# A minibinder at the helix and strand edge of a DUF4376 protein

Target, a DUF4376 domain-containing protein (possibly one domain of it): MKKEQMVVSAIASTPHDVFFDDRDQAVPYTATADDVASTGQQIWQELQSGKWGEIAPFTVTPEMLEAAREARRQEIEAWRTEQEAKPFTFEWNGRIWNAGPDSLGRLSPVVMLAKSVTAQTHMAWSDADNQQVKLSMPELEELAAAMVQAQVDRNDEIYRRQREMKEELNNLEDLHSIRAFDVE

Starting minibinder, 90 residues: GKEKYQDKENAPIIFIDKGSGKIYIYVDGELKTYSNVDDALKELKKYYSEETVSLLKKLFTAKSEKEIDKYFDELLEALKENGESAYLFI

Modelled complex:
């Protein structure tokens, strides 16, 4: 759910609304100029000074940039793992079939069992539209091979996208852009 | 259709070994083996309509290829009519 920005409209100055309304932060609704009786102004100034620690120049180092890039690289790696695990569909023999590691994990052992236990003469597998399709053993083996090929092709697409994202990420030189990089 | 009988990706796999008389049912990530038709049907009643279970019983006890052909076709039609799924190996 998209987070609504808190609005404070009564500030006589620009809103330094800032991190303390979530994001990154500061006070909003902020305290107004009139909220700043002299004691309040002093407290506010002390909080700003102490709130960000001792005020030091904020310098982005090459080490900070590389740490940020490495964090995004780890997200890209996790994205790839997630994408390779997702179900998808493919076309074979004029029908659409379910695919993915779970679908292969269900089909492959059954094909092997059917070949080893008793000659199977009546087999049906469901397509992506939940229609039971009669298949011969050769057809079932072809379906399994096509499903493996579909997974290989999909994983190649995912790999190419991973490379694109890593190249885009490596071309970012700004800490904000690196931290905001969208892994998709 | 309502998904109360089964999820497409979790539909039971039903493997009938006429040679040994054993029935293998893979569902919910678990393989169950039955040497008794009534016990297998008791499990399958959790997933299928009475019509479908009756046809499964006929398949499990069929003795001729003609009976198997007939009941297999009837089972596939019943699955379609009832919005049910199965992965079948007989």
């Amino acid at each position: 759910m998209k987070k609504e920005q808190m609005v404070v409209s009564a500030i006589a100055s620009t809103p330094h609304d800032v991190f303390f309304d979530d994001r990154d932060q500061a006070v909003p609704y902020t305290a107004t100029a009139d909220d700043v009786a002299s004691t309040g102004q002093q407290i506010w100034q002390e909080l700003q000074s102490g709130k960000w620690g001792e005020i030091a120049p904020f310098t982005v180092t090459p080490e900070m940039l590389e740490a940020a890039r490495e964090a995004r690289r780890q997200e890209i790696e996790a994205w790839r793992t997630e994408q390779e695990a997702k179900p998808f569909t493919f076309e074979w023999n004029g029908r659409i079939w379910n695919a993915g590691p779970d679908s292969l994990g269900r089909l492959s052992p059954v094909v092997m069992l059917a070949k080893s236990v008793t000659a199977q003469t009546h087999m049906a597998w469901s397509d992506a539209d939940n229609q039971q399709v009669k298949l011969s053993m050769p057809e079932l083996e072809e379906l399994a091979a096509a499903m493996v090929q579909a997974q290989v092709d999909r994983n190649d697409e995912i790999y190419r996208r991973q490379r694109e994202m890593k190249e885009e990420l490596n071309n970012l030189e700004d800490l904000h852009s690196i931290r905001a990089f969208d892994v998709e | 259709g309502k998904e109360k009988y089964q999820d497409k990706e979790n539909a039971p796999i039903i493997f009938i070994d006429k040679g040994s008389g054993k029935i293998y049912i893979y569902v919910d990530g678990e393989l169950k083996t039955y040497s008794n038709v009534d016990d297998a049907l008791k499990e399958l009643k959790k997933y299928y309509s009475e019509e479908t279970v009756s046809l499964l019983k006929k398949l499990f006890t069929a003795k001729s290829e003609k009976e198997i052909d007939k009941y297999f076709d009837e089972l596939l039609e019943a699955l379609k009519e009832n919005g049910e799924s199965a992965y079948l190996f007989i």

The site combined a target helix, bearing R106, V110, L113 and A114, with target strands between T121 and K134. The binder's first strand laid I13 and F15 against the helix. Its last strand paired with the target backbone through L88 and I90, while its fourth helix covered target H122, Q132 and K134.

All structures and binding outcomes here were computed rather than measured.

## Step 1: L76->W + Y87->F

This pair scored below the starting sequence. Binder W76 kept leucine's packing against target Q132 but not K134. Binder F87, lacking tyrosine's hydroxyl, stayed against target W125 and S126 but left R106. Nearby packing also shifted, and neither swap could be blamed alone.

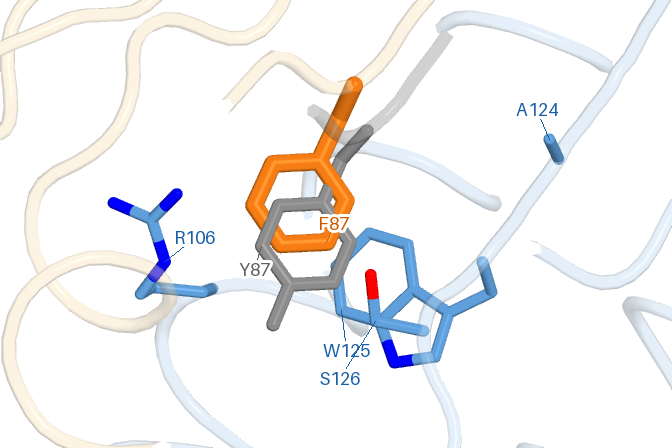
Y87->F near target R106, W125 and S126, with the old side chain gray, the new one orange and target residues blue. The close-ups each come from a single predicted structure, whose polar contacts are dashed; the text counts only contacts that most of the models share.

## Step 2: I16->M + K18->R

The modelled interaction got stronger, and this design became the parent sequence, the base for subsequent swaps. Binder I16 had only grazed target Q120, whereas M16 made a backbone hydrogen bond to it. Neither lysine nor arginine at binder position 18 held a steady contact. The new bond may have secured the first strand, although the swaps were not tested separately.

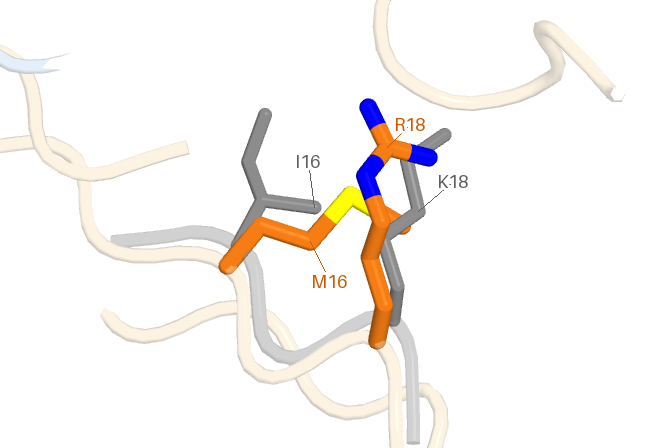
I16->M + K18->R, with no target residue near enough to be drawn.

## Step 3: E84->T + I90->R

The result was a far poorer predicted binder than the parent sequence. Binder I90 had paired its backbone with target T121 and H122; R90 instead lay against target V117 in a shifted pose. Binder position 84 traded a slight touch on target Q132 for a backbone bond to S126. Binder F15 and M16 both lost target Q120. Disrupted strand pairing was a plausible cause.

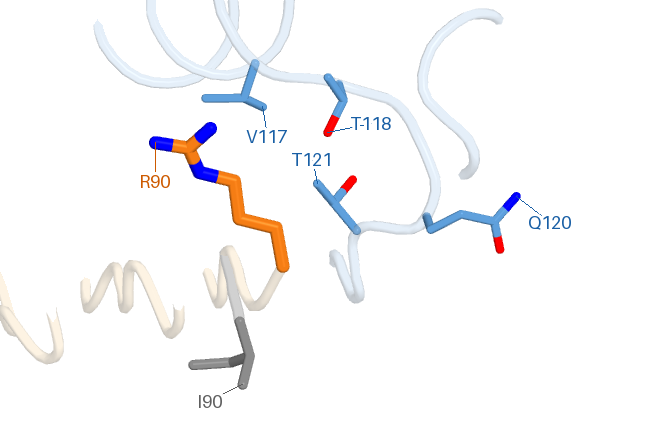
I90->R near target V117, Q120 and T121, with the old binder overlaid on the new pose.

## Step 4: K8->P

Proline was inferior by the score. Binder K8 had scarcely reached target N130, whereas P8 packed against it, and binder S85 gained a hydrogen bond to the same residue. These added contacts did not explain the decline.

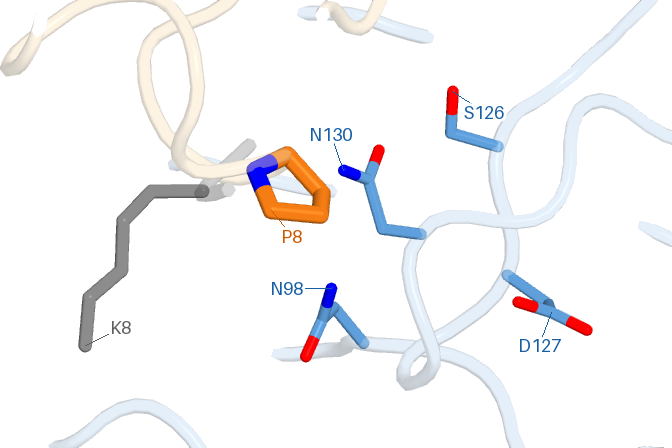
K8->P near target N98, D127 and N130.

## Step 5: D69->P + A86->Y

This variant was predicted to bind far worse. Binder D69 had hydrogen-bonded to target H122, which P69 merely rested against. Binder Y86 replaced alanine's faint contacts with a backbone bond to target S126, but its neighbours Y87 and L88 lost packing. Proline lacks an amide hydrogen and may have disturbed the fourth helix; the bulky tyrosine may equally have displaced the last strand.

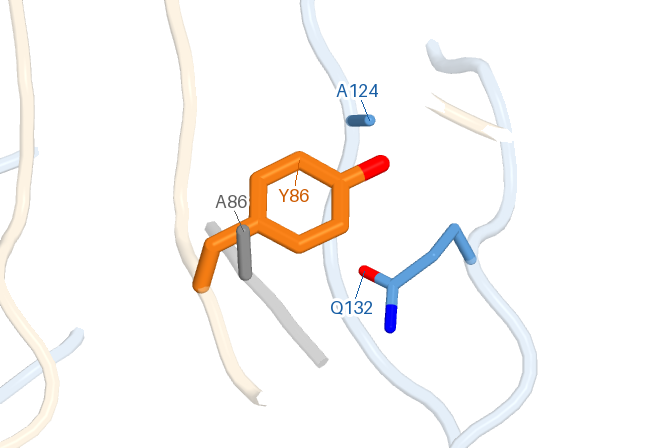
A86->Y near target A124 and Q132.

## Step 6: F15->M

With methionine, the modelled interaction got weaker. Binder F15 had covered target L113, A114, V117 and Q120. M15 kept the first two and added target V110, but left the loop residues. Backbone bonds from binder M16 to target Q120 and binder I90 to target T121 also disappeared, suggesting that in this parent sequence the ring helped seat both strands.

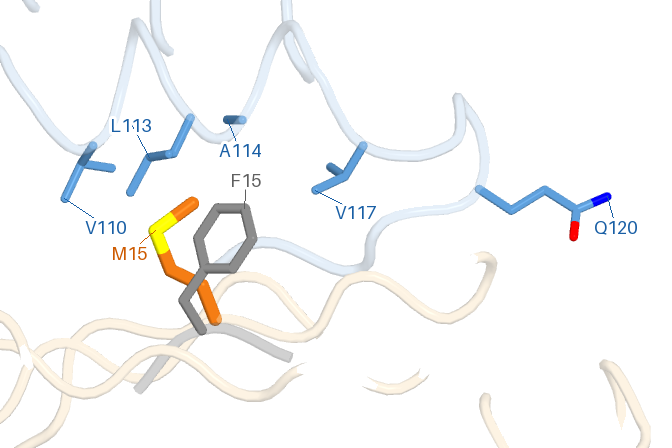
F15->M among target V110, L113, A114, V117 and Q120.

## Step 7: E84->H + L88->E

These swaps scored far below the parent sequence. Binder L88 had packed against target A124 and paired with its backbone; E88 only brushed target H122 and M123. Binder H84 turned a faint contact with target Q132 into a backbone bond, but the first strand lost target Q120. A charge at a formerly nonpolar strand position may have unsettled the pairing, though that swap was not isolated.

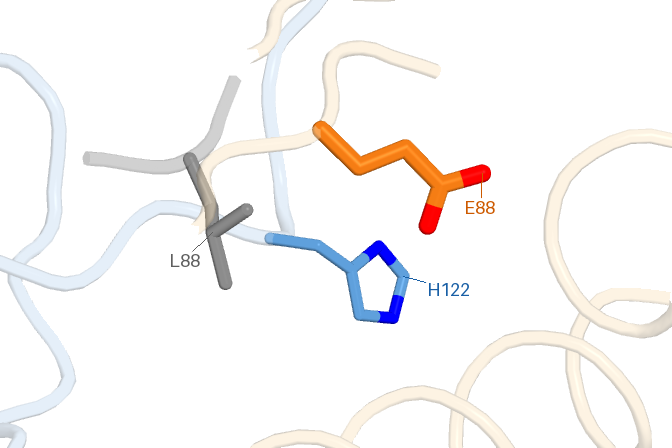
L88->E near target H122, with the old binder overlaid on the new pose.

## Step 8: F89->N + I90->L

A far poorer predicted binder resulted. Binder F89 had nestled among target V110, M123, W125 and L140. Small, polar N89 retained only M123 of these and hydrogen-bonded to target Q120. Binder L90 kept the backbone pairing with target H122 but not T121. Lost hydrophobic burial and reduced pairing could both have contributed.

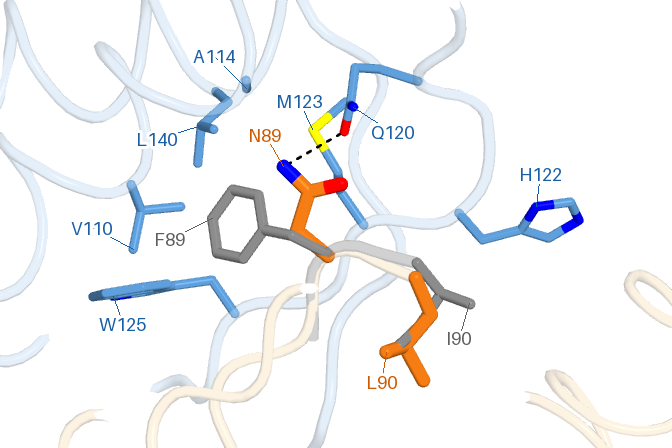
F89->N + I90->L among target V110, H122, M123, W125 and L140.

## Step 9: D7->V

The variant scored about level with the parent sequence, which was retained. Neither side chain at this binder loop position engaged the target steadily, consistent with the indifference to charge. Binder S85 switched its hydrogen bond from target Q132 to N130.

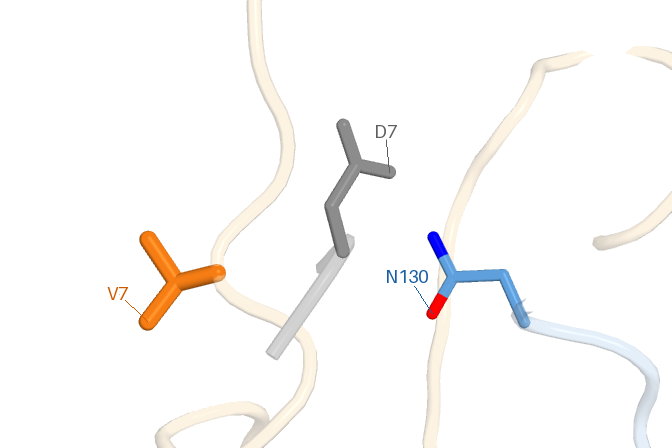
D7->V near target N130.

## Step 10: Y87->N

Asparagine was superior by the score and entered the parent sequence. Binder Y87 had packed against target R106, W125 and S126. N87 still touched target W125 and added hydrogen bonds to target S126, including its backbone. The short amide apparently suited this polar strand edge better than a ring, even though binder I90 lost its pairing with target T121.

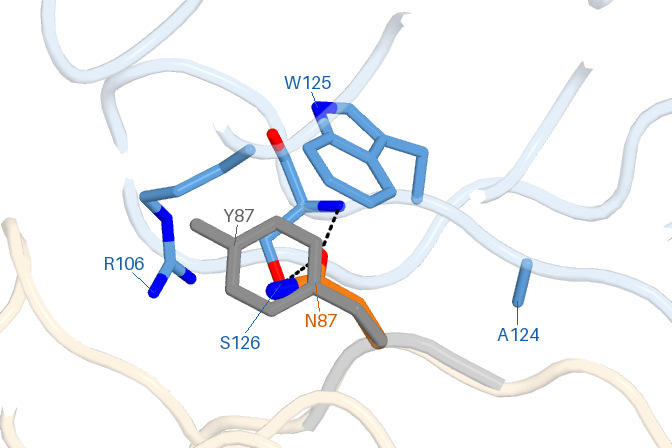
Y87->N near target R106, W125 and S126.

## Step 11: K8->P + L79->A

This design was predicted to bind better, and both swaps were carried forward. Binder K8 had lacked a steady contact; P8 packed against target N130 and made a backbone bond to target R106. Binder A79 largely withdrew from target Q132. Elsewhere, binder Q6, R18 and L76 gained contacts with target N130, T121 and A124, respectively.

Proline alone had scored below its parent in step 4. Its effect may have depended on binder A79 or N87, or the alanine may have supplied the gain.

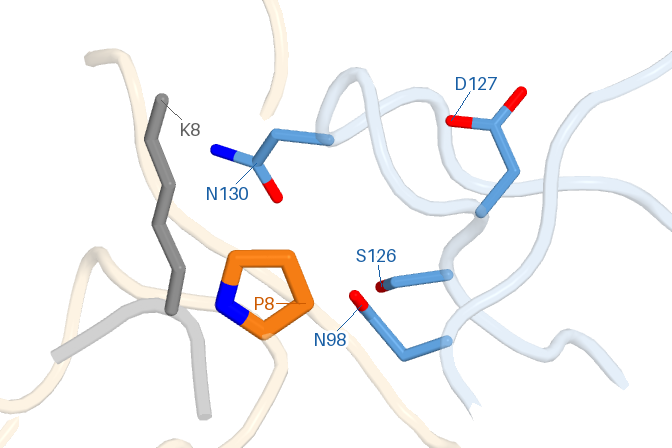
K8->P beside target N98, S126 and N130.

## Step 12: E84->L + F89->Y

The modelled interaction became far weaker. Binder L84 preserved the backbone bond to target Q132. Binder Y89, however, lost phenylalanine's contacts with target V110, W125 and L140, lying against target A114 and M123. The pocket probably accommodated a hydroxyl poorly, although the accompanying swap could also have mattered.

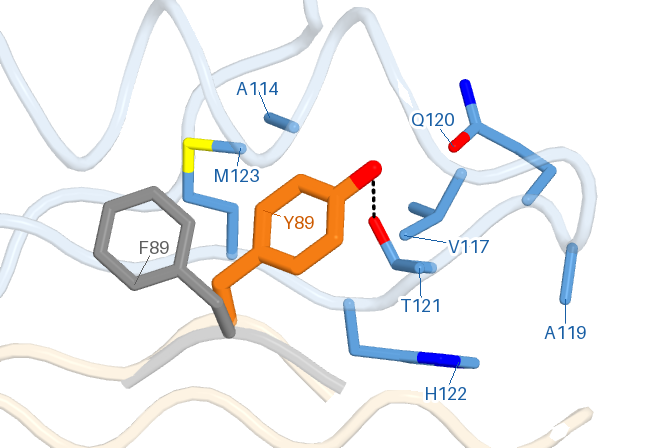
F89->Y near target A114, Q120 and M123.

## Step 13: F15->M

This time methionine left predicted binding about unchanged, and the parent sequence kept F15. Binder M15 held target V110, L113 and A114 but again lost V117 and Q120. New hydrogen bonds from binder D17 and G19 to target T118 may have compensated, and the bond from binder M16 to target Q120, lost in step 6, survived.

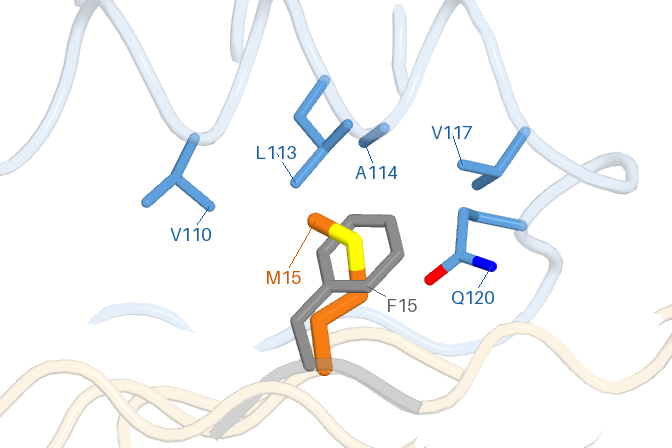
F15->M beside target V110, L113, A114, V117 and Q120.

## Step 14: F72->Y + N87->F

The pair was inferior by the score. Binder Y72 gained hydrogen bonds to the backbone of target M123 and A124 but gave up packing against target A124 and K134. Binder F87 touched target W125 and S126 without asparagine's hydrogen bonds. Losing those bonds was a likely cost, given step 10, but the two effects were not separated.

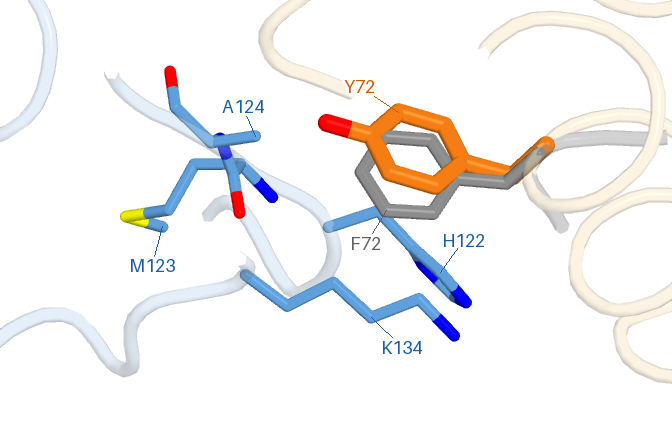
F72->Y near target H122, M123, A124 and K134.

## Step 15: I13->E + I90->E

The two glutamates made a poorer predicted binder. Binder E13 formed a salt bridge with target R106 but lost isoleucine's contact with target V110. Binder E90 kept the pairing with target T121 and H122 but lost the backbone bond to Q120. The salt bridge perhaps failed to repay the cost of stripping water from the new charges.

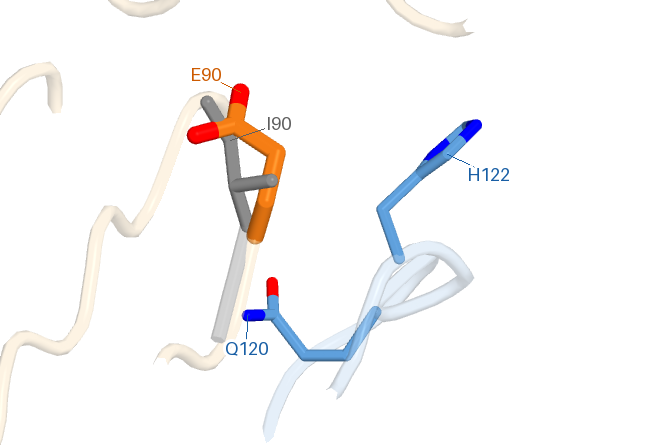
I90->E near target Q120 and H122.

## The resulting design and the target's preferences

The best design came from step 11. It carried K8->P + I16->M + K18->R + L79->A + Y87->N, scored far above the start and had a confidently predicted interface.

Final sequence: GKEKYQDPENAPIIFMDRGSGKIYIYVDGELKTYSNVDDALKELKKYYSEETVSLLKKLFTAKSEKEIDKYFDELLEAAKENGESANLFI

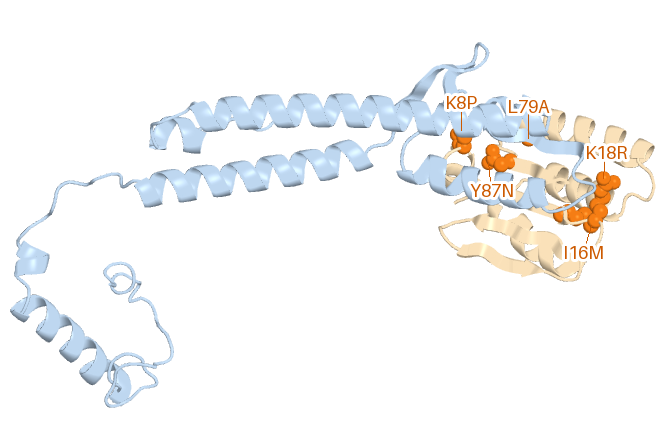
The final complex, with the target pale blue, the binder pale orange and side chains that differ from the start as orange spheres.

The predictions favored a binder whose last strand paired with target T121, H122 and A124 through nonpolar L88 and I90. Between them, binder F89 filled the hydrophobic pocket, and beside them a small amide, N87, hydrogen-bonded to target S126. Nonpolar binder I13 and F15 covered the target helix, with methionine at 15 tolerated only in the later parent sequence. On the binder's fourth helix, F72 and L76 supplied packing, while acidic D69 and D73 met target H122 and K134. Binder M16 with R18, and P8 with A79, were favored as pairs.

The predictions disfavored designs with charges at binder positions 13, 88 or 90, polar groups at 89, phenylalanine at 87 or proline at 69, although each was tested alongside another swap. An extra hydrogen bond or salt bridge generally did not make up for disturbed strand pairing or lost packing in the pocket.